The site on this RelE/ParE family type II toxin, from the Terrabacteria group, poses a mixed chemical problem. A helix presents leucine and alanine side chains among lysines, an arginine and an aspartate, with a proline- and tyrosine-bearing loop nearby. A binder, here a nanobody, has to cover the nonpolar surface while accommodating the charges around it.

Target sequence: MYEIIFYDTADGKCPVQDFLDSLDSKFLAKTLRTIDLLETNGPLLREPYSKPLENGIFELRTKHGSDINRVFYFFIIGQKIILTNGIIKKTNKTPKSAIDLAKKYKTDYEWRHRNEQL

Starting nanobody: QVQLVESGGGLVQAGGSLRLSCAASGFISNIADIAWYRQAPGKEREWVAAIIPRGGYIRYADSVKGRFTISRDNAKNTVYLQMNSLKPEDTAVYYCNVEEEKGYWDYRDYWGQGTQVTVSA

Folding the sequences together gives this model.
Amino acid sequence: MYEIIFYDTADGKCPVQDFLDSLDSKFLAKTLRTIDLLETNGPLLREPYSKPLENGIFELRTKHGSDINRVFYFFIIGQKIILTNGIIKKTNKTPKSAIDLAKKYKTDYEWRHRNEQL
Amino acid sequence: QVQLVESGGGLVQAGGSLRLSCAASGFISNIADIAWYRQAPGKEREWVAAIIPRGGYIRYADSVKGRFTISRDNAKNTVYLQMNSLKPEDTAVYYCNVEEEKGYWDYRDYWGQGTQVTVSA
């Protein structure tokens, strides 16, 4: 069982919470279920629910009708998963801008928490 | 087989209140979402309110926020929509919807037949 943590920006915003708040009720319910699946399975979670990207970033995928949303995440020490940001796209390709944002958030998280792993 | 039956609709004057009920006949094992929808004549069906049991979320459409309250009685297998401060634009057929999770990415929807709500000026 892994711990799910939502990344907060330095100024106190929570991109994943904002994303979840933007979803209609049915998409939200399904997204919460997929996050629960990630919490339970951790690194064992595989396609079609999870796909590794680059730089230790993974995408968590939730389907609702013809729409797929993607929530980006990475692992840290202590069986913890940090969710960074989310998007909705109908295409098979994940936009480079969303991946770059996830990398930016990962770097920010690692810097700000560099003394907490001890 | 599961059936959803709405009740509690009727005619009411503006500013009045109604309480809709949705009773399920049968067992739904893993509820992802419980919702109320409504459809006015000549318009598309629109979402009104929802309970998401996972995480305990309750959501409302902006048009009804502060006036409507969704609630659930698990012992009676019943969902309610308390509608206060009713307006003529709330006039619609109200539908109960339950979405069951059958498996990951495998969902089944159940719909009621609807109950008419008419709000007179």

Numbering is sequential along each chain and follows no antibody scheme. All structures and outcomes here are computed predictions, and none has been checked by experiment.

At the start, the binder's CDR2 lies against target L28, A29 and L32, while binder D33, E99, E101 and D109 pair with the basic stretch of target K26, K30 and R33. Binder Y104 and W105 in CDR3 reach toward target P48 and Y49. Every mutation is in the binder, and each mutant is compared with the parent sequence, meaning the best design so far.

R54→Y, in CDR2, gives a poorer predicted binder. The arginine forms a salt bridge with target D36, though it also sits near the like charge of target R33. Tyrosine still touches target L32 and D36 and hydrogen bonds to E39, but the salt bridge goes, and binder I52 loses contact with target S25. In this setting the losses apparently outweigh the gains, and R54 stays.

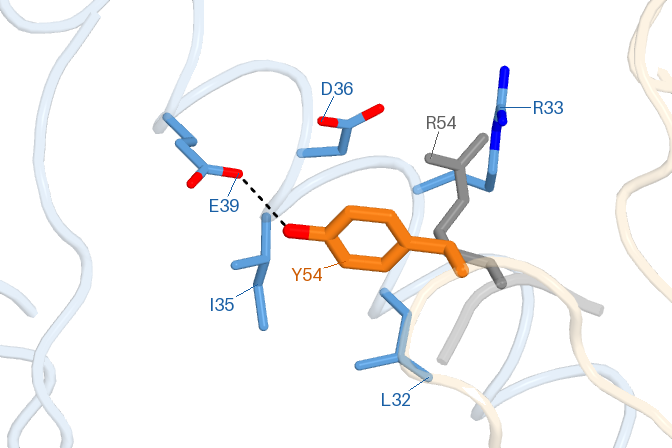
R54→Y near target L32, R33, D36 and E39, with the old side chain gray, the new one orange and target residues blue. Here and below, any dashes link polar atoms that lie close in one sampled model; the discussion ignores those that don't recur across predictions.

A32→I in CDR1 with I52→Y in CDR2 makes a better predicted binder. Alanine only grazes target A29, whereas isoleucine rests against A29, K30 and R33. Tyrosine keeps the old contacts with target S25, L28 and A29, extends to L32, and hydrogen bonds to the side chain and backbone of S25. Fuller coverage of the helix is the likely benefit, and both mutations enter the parent sequence.

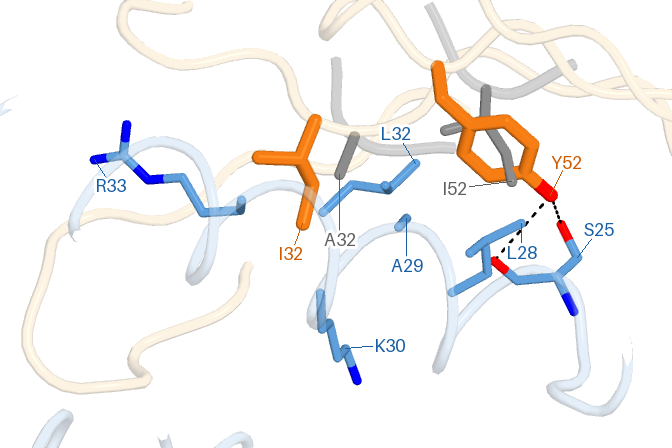
A32→I and I52→Y beside target S25, L28, A29, K30, L32 and R33.

The reversion Y52→I is a poorer predicted binder. Isoleucine touches target L28 and A29 but neither reaches L32 nor hydrogen bonds to S25, and binder I32 loses its hold on target A29 and R33. This isolates a contribution from tyrosine, which may also help seat CDR1. Y52 is retained.

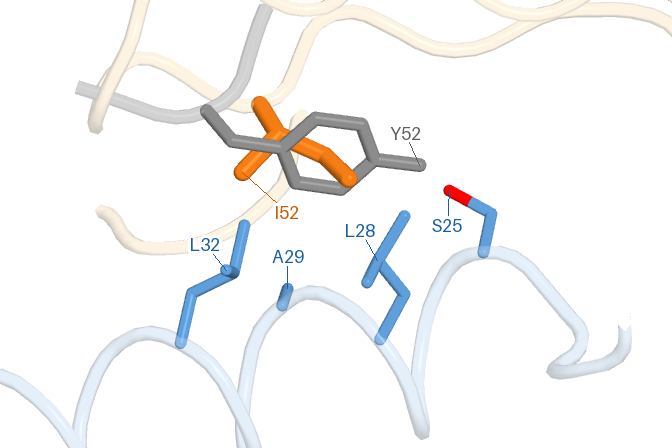
Y52→I with target S25, L28, A29 and L32.

With E101→L and W105→Q, both in CDR3, the mutant is a much poorer predicted binder. In the parent sequence, E101 pairs with target R33 and hydrogen bonds to Y49, while W105 spreads across target P48, Y49, R61, T62, K63 and I68. Neither replacement can be placed reliably. Removing a charge pair and a broad aromatic contact together plausibly unseats the loop, and neither mutation is kept.

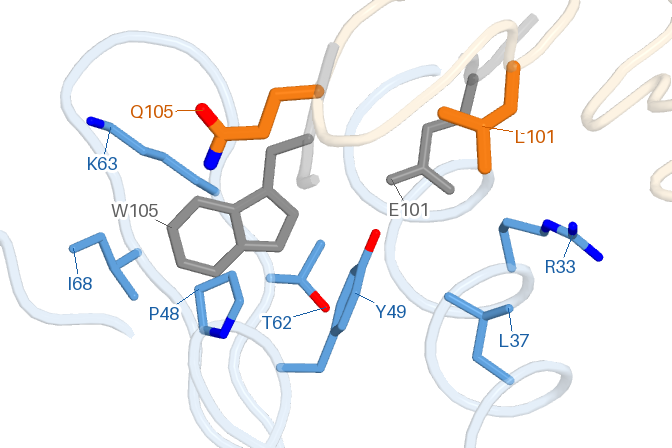
E101→L and W105→Q near target R33, P48, Y49, K63 and I68.

R54→Y, now made alongside I32 and Y52, yields a better predicted binder. Here the arginine's salt bridge is with target E39 instead of D36. Tyrosine keeps a hydrogen bond to E39 and lies along target L32, I35, D36 and E39. The same mutation thus has opposite effects in two backgrounds, perhaps because the larger neighbors change how CDR2 meets the helix. Y54 joins the parent sequence.

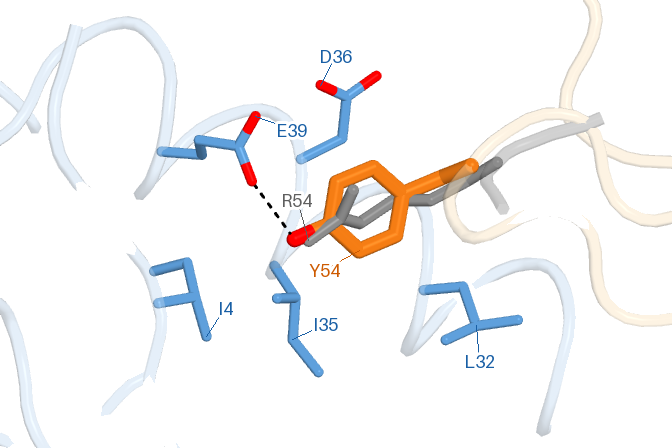
R54→Y beside target L32, I35, D36 and E39.

The CDR3 mutant Y107→R is a much poorer predicted binder. Tyrosine rests against target K30. Arginine touches it too, but brings a positive charge close to the lysine, so repulsion is a likely cause. Binder I32 also loses contact with K30, and binder E101 loses its hydrogen bond to target Y49. Y107 stays.

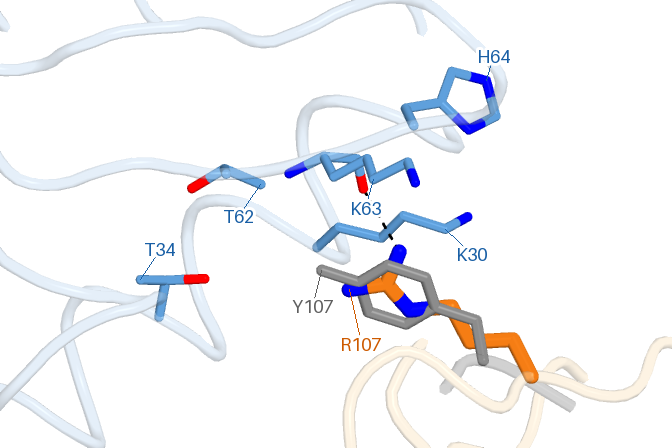
Y107→R near target K30, T34 and K63.

Combining Y54→L with W105→Y produces a poorer predicted binder. Leucine touches target L32, R33 and D36 but gives up I35 and the hydrogen bond to E39. Tyrosine at 105 preserves most of the tryptophan's contacts, losing target I68 and adding a hydrogen bond to the backbone of P48. This pair alone cannot show which mutation is responsible, and both are dropped.

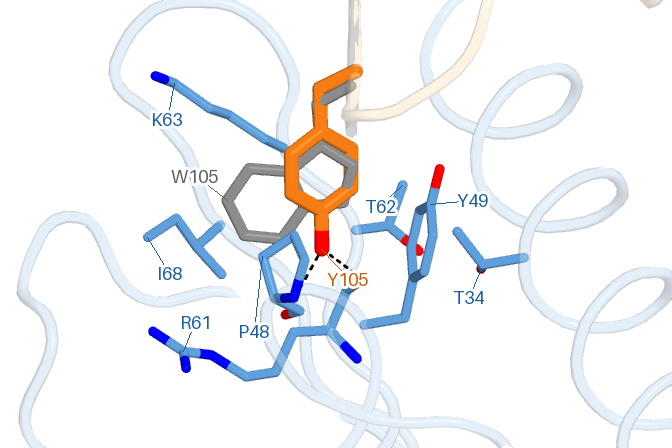
W105→Y among target P48, Y49, R61, T62, K63 and I68.

N97→W with Y107→E, both in CDR3, results in a much poorer predicted binder. The original residues hydrogen bond to target K26 and lie against target K30, respectively, and the mutant's modelled placement is too uncertain to describe. Tryptophan may crowd the space around K26, and glutamate may be a weak substitute for a ring despite its complementary charge. The parent sequence is unchanged.

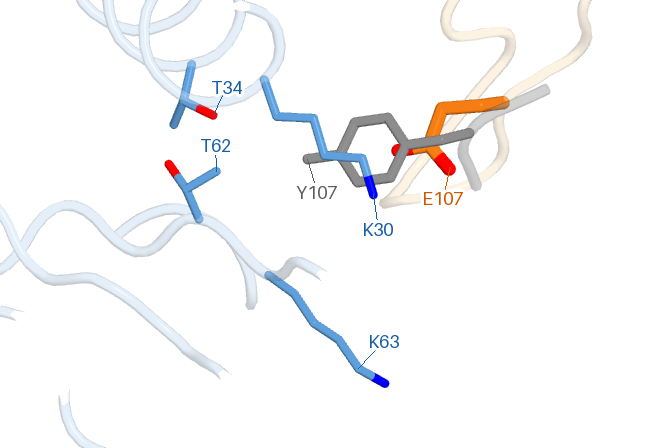
Y107→E near target K30, T34 and K63.

The mutant carrying D33→N in CDR1 and Y104→V in CDR3 is a better predicted binder. Asparagine trades a salt bridge with target K26 for hydrogen bonds to the side chain and backbone of S25. That trade may be affordable because binder N97 and D109 still engage the lysine. Valine sits against both target P48 and Y49, where tyrosine touches P48 and makes a backbone hydrogen bond with Y49. Binder Y54 also shifts from target I35 and E39 toward R33. Both mutations are carried forward, their separate contributions unknown.

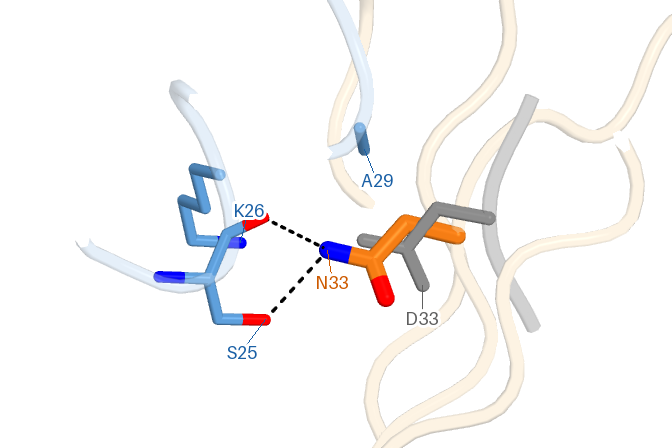
D33→N beside target S25, K26 and A29.

N97→Q plus E101→V is a poorer predicted binder. The longer amide loses the hydrogen bond to target K26 and scarcely contacts it. Valine still touches target R33 but cannot form a salt bridge. Depriving these basic residues of polar partners probably explains the decline, and N97 and E101 remain.

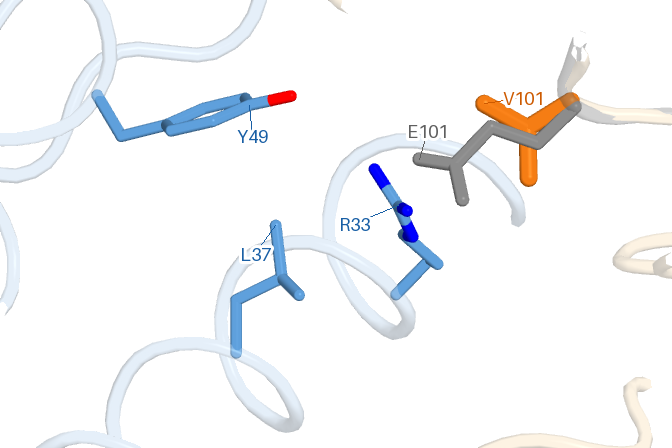
E101→V near target R33, L37 and Y49.

W105→Y on its own gives a comparable predicted binder. Tyrosine covers target P48, Y49, R61 and K63 as tryptophan does, exchanges I68 for T62, and hydrogen bonds to the backbones of P48 and R61. Either ring seems adequate, which points to Y54→L as the liability in the earlier pair, although the background has since changed. The parent sequence keeps W105.

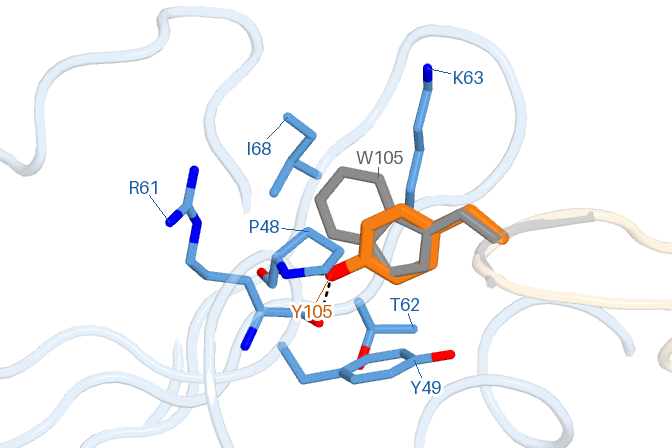
W105→Y with target P48, Y49, R61, T62, K63 and I68.

Pairing N33→S with the CDR3 mutation D109→W makes a much poorer predicted binder. The shorter serine loses the hydrogen bonds to target S25 and hardly reaches A29. Tryptophan touches target K26 without replacing the aspartate's salt bridge, and binder N97 and E99 also let go of that lysine. The polar network around S25 and K26 appears to come apart, and the pair is discarded.

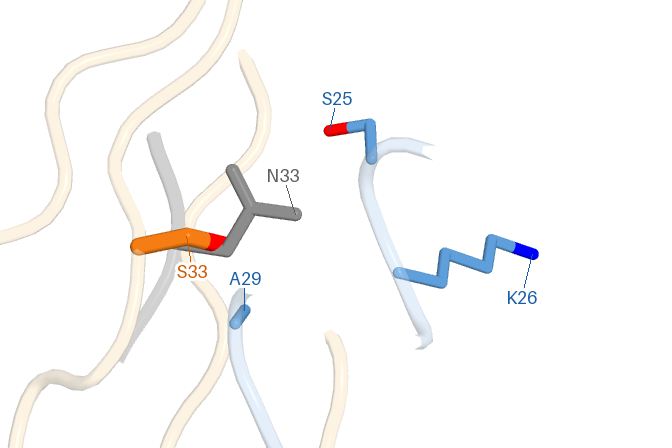
N33→S beside target S25, K26 and A29.

W105→S together with Y107→V gives a poorer predicted binder. Serine makes no lasting contact with the surface that tryptophan covers, and neighboring binder V104 loses target P48. Valine at 107 still touches target K30, though the salt bridge from binder E99 moves from K30 to K26. Lost aromatic surface is a reasonable explanation, and both rings are retained.

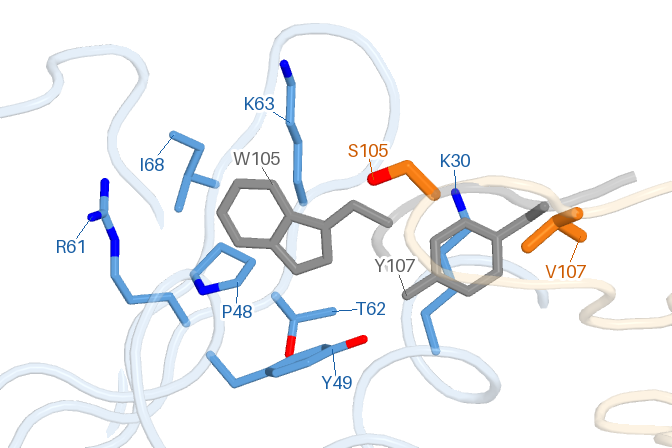
W105→S and Y107→V near target K30, P48, Y49, R61 and K63.

With Y54→F and Y57→G in CDR2, the mutant is about as good a predicted binder as the parent sequence. Phenylalanine keeps target R33 and D36 but loses L32. Glycine gives up a hydrogen bond to target Q17 and its own contact with L32. The contacts do not explain why these losses cost so little. Neither mutation is adopted.

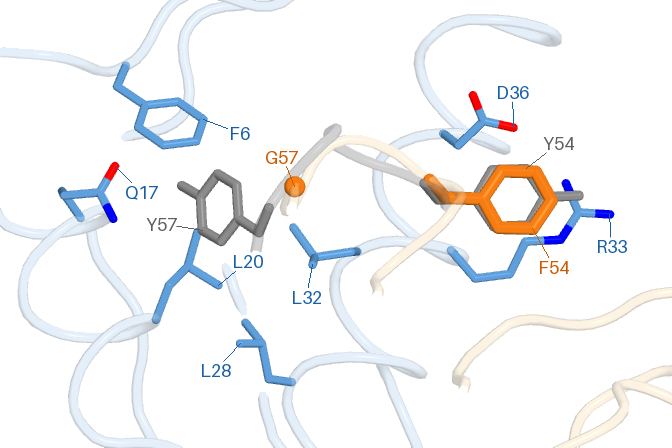
Y54→F and Y57→G near target Q17, L28, L32, R33 and D36.

N30→D in CDR1 with E101→Q yields a roughly equivalent predicted binder. Glutamine loses the salt bridge to target R33 and hydrogen bonds to Y49 instead. Meanwhile aspartate forms its own salt bridge with R33, which asparagine only brushes. The arginine may simply need an acidic partner, whichever loop supplies it. The parent sequence stands.

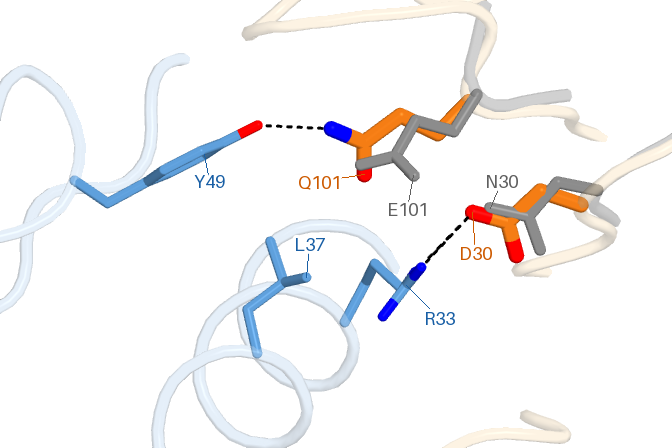
N30→D and E101→Q with target R33, L37 and Y49.

The mutant with I32→V and Y54→N is a poorer predicted binder. Valine retains target R33 but no longer reaches A29 or K30. Asparagine touches the same target residues as tyrosine, L32, R33 and D36, with a smaller side chain, and binder N33 loses its hydrogen bonds to target S25. Thinner coverage of the helix is the probable cost, and neither mutation is kept.

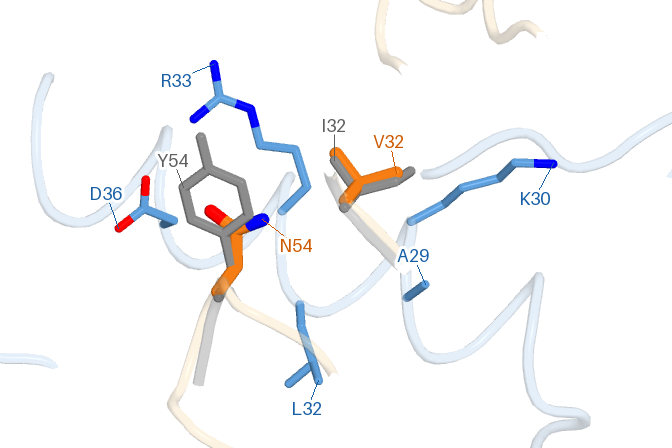
I32→V and Y54→N beside target A29, K30, L32, R33 and D36.

I32→W combined with V104→W makes a much poorer predicted binder. Tryptophan at 32 leaves target A29 and K30 and lies against R33 and D36, while binder N33 loses its hydrogen bonds to target S25. Tryptophan at 104 reaches only target P48 and Y49, as valine already does. The added bulk may disturb the fit against the helix, and both mutations are set aside.

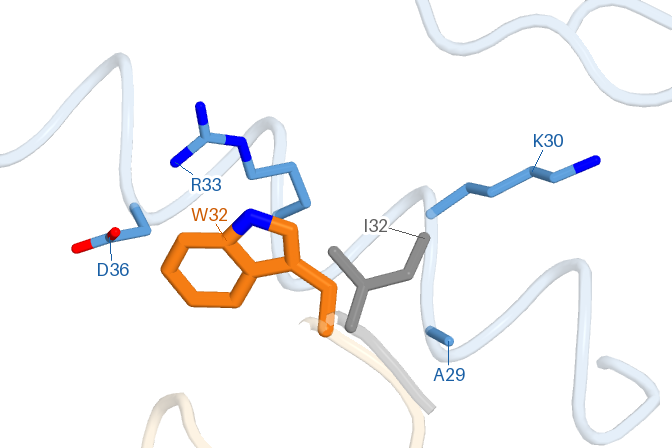
I32→W near target A29, K30, R33 and D36.

The best design overall carries A32→I, D33→N, I52→Y, R54→Y and Y104→V. It is a much better predicted binder than the starting nanobody, and its interface is modelled with confidence.

Final sequence: QVQLVESGGGLVQAGGSLRLSCAASGFISNIINIAWYRQAPGKEREWVAAIYPYGGYIRYADSVKGRFTISRDNAKNTVYLQMNSLKPEDTAVYYCNVEEEKGVWDYRDYWGQGTQVTVSA

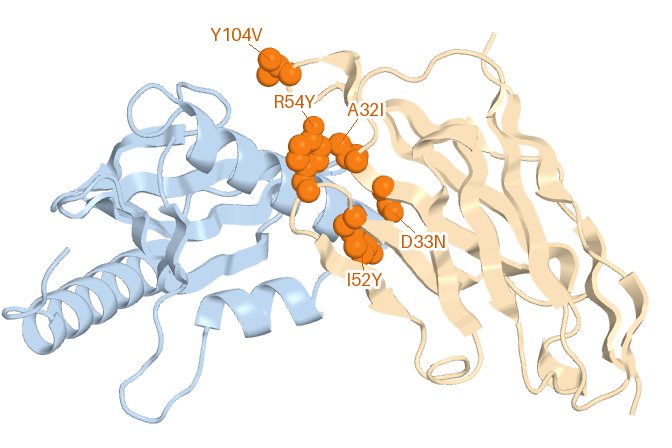
The whole final complex, with the target pale blue, the binder pale orange and side chains that differ from the start as orange spheres.

Along the target helix, the predictions favor close coverage by side chains of fitting size. Isoleucine at binder position 32 spans target A29, K30 and R33, and tyrosine at 52 covers target L28, A29 and L32 while hydrogen bonding to S25. Once those are present, an aromatic ring suits binder position 54, and its hydroxyl appears dispensable, as does the side chain at 57. Asparagine at 33, facing target S25, and valine at 104, facing target P48 and Y49, are favored as a pair.

Around the target's basic residues, the predictions favor keeping binder N97 and D109 on K26, binder E99 and Y107 on K30, and an acid near R33, supplied from binder position 101 or possibly 30. Binder position 105 does best with tryptophan or tyrosine across the target surface from P48 to K63. The clearest thing to avoid is a positive charge at binder position 107. Paired mutations also argue, less directly, against shrinking or greatly enlarging residue 32, removing the rings at 54 or 105, and replacing the polar partners of target K26 with bulky side chains.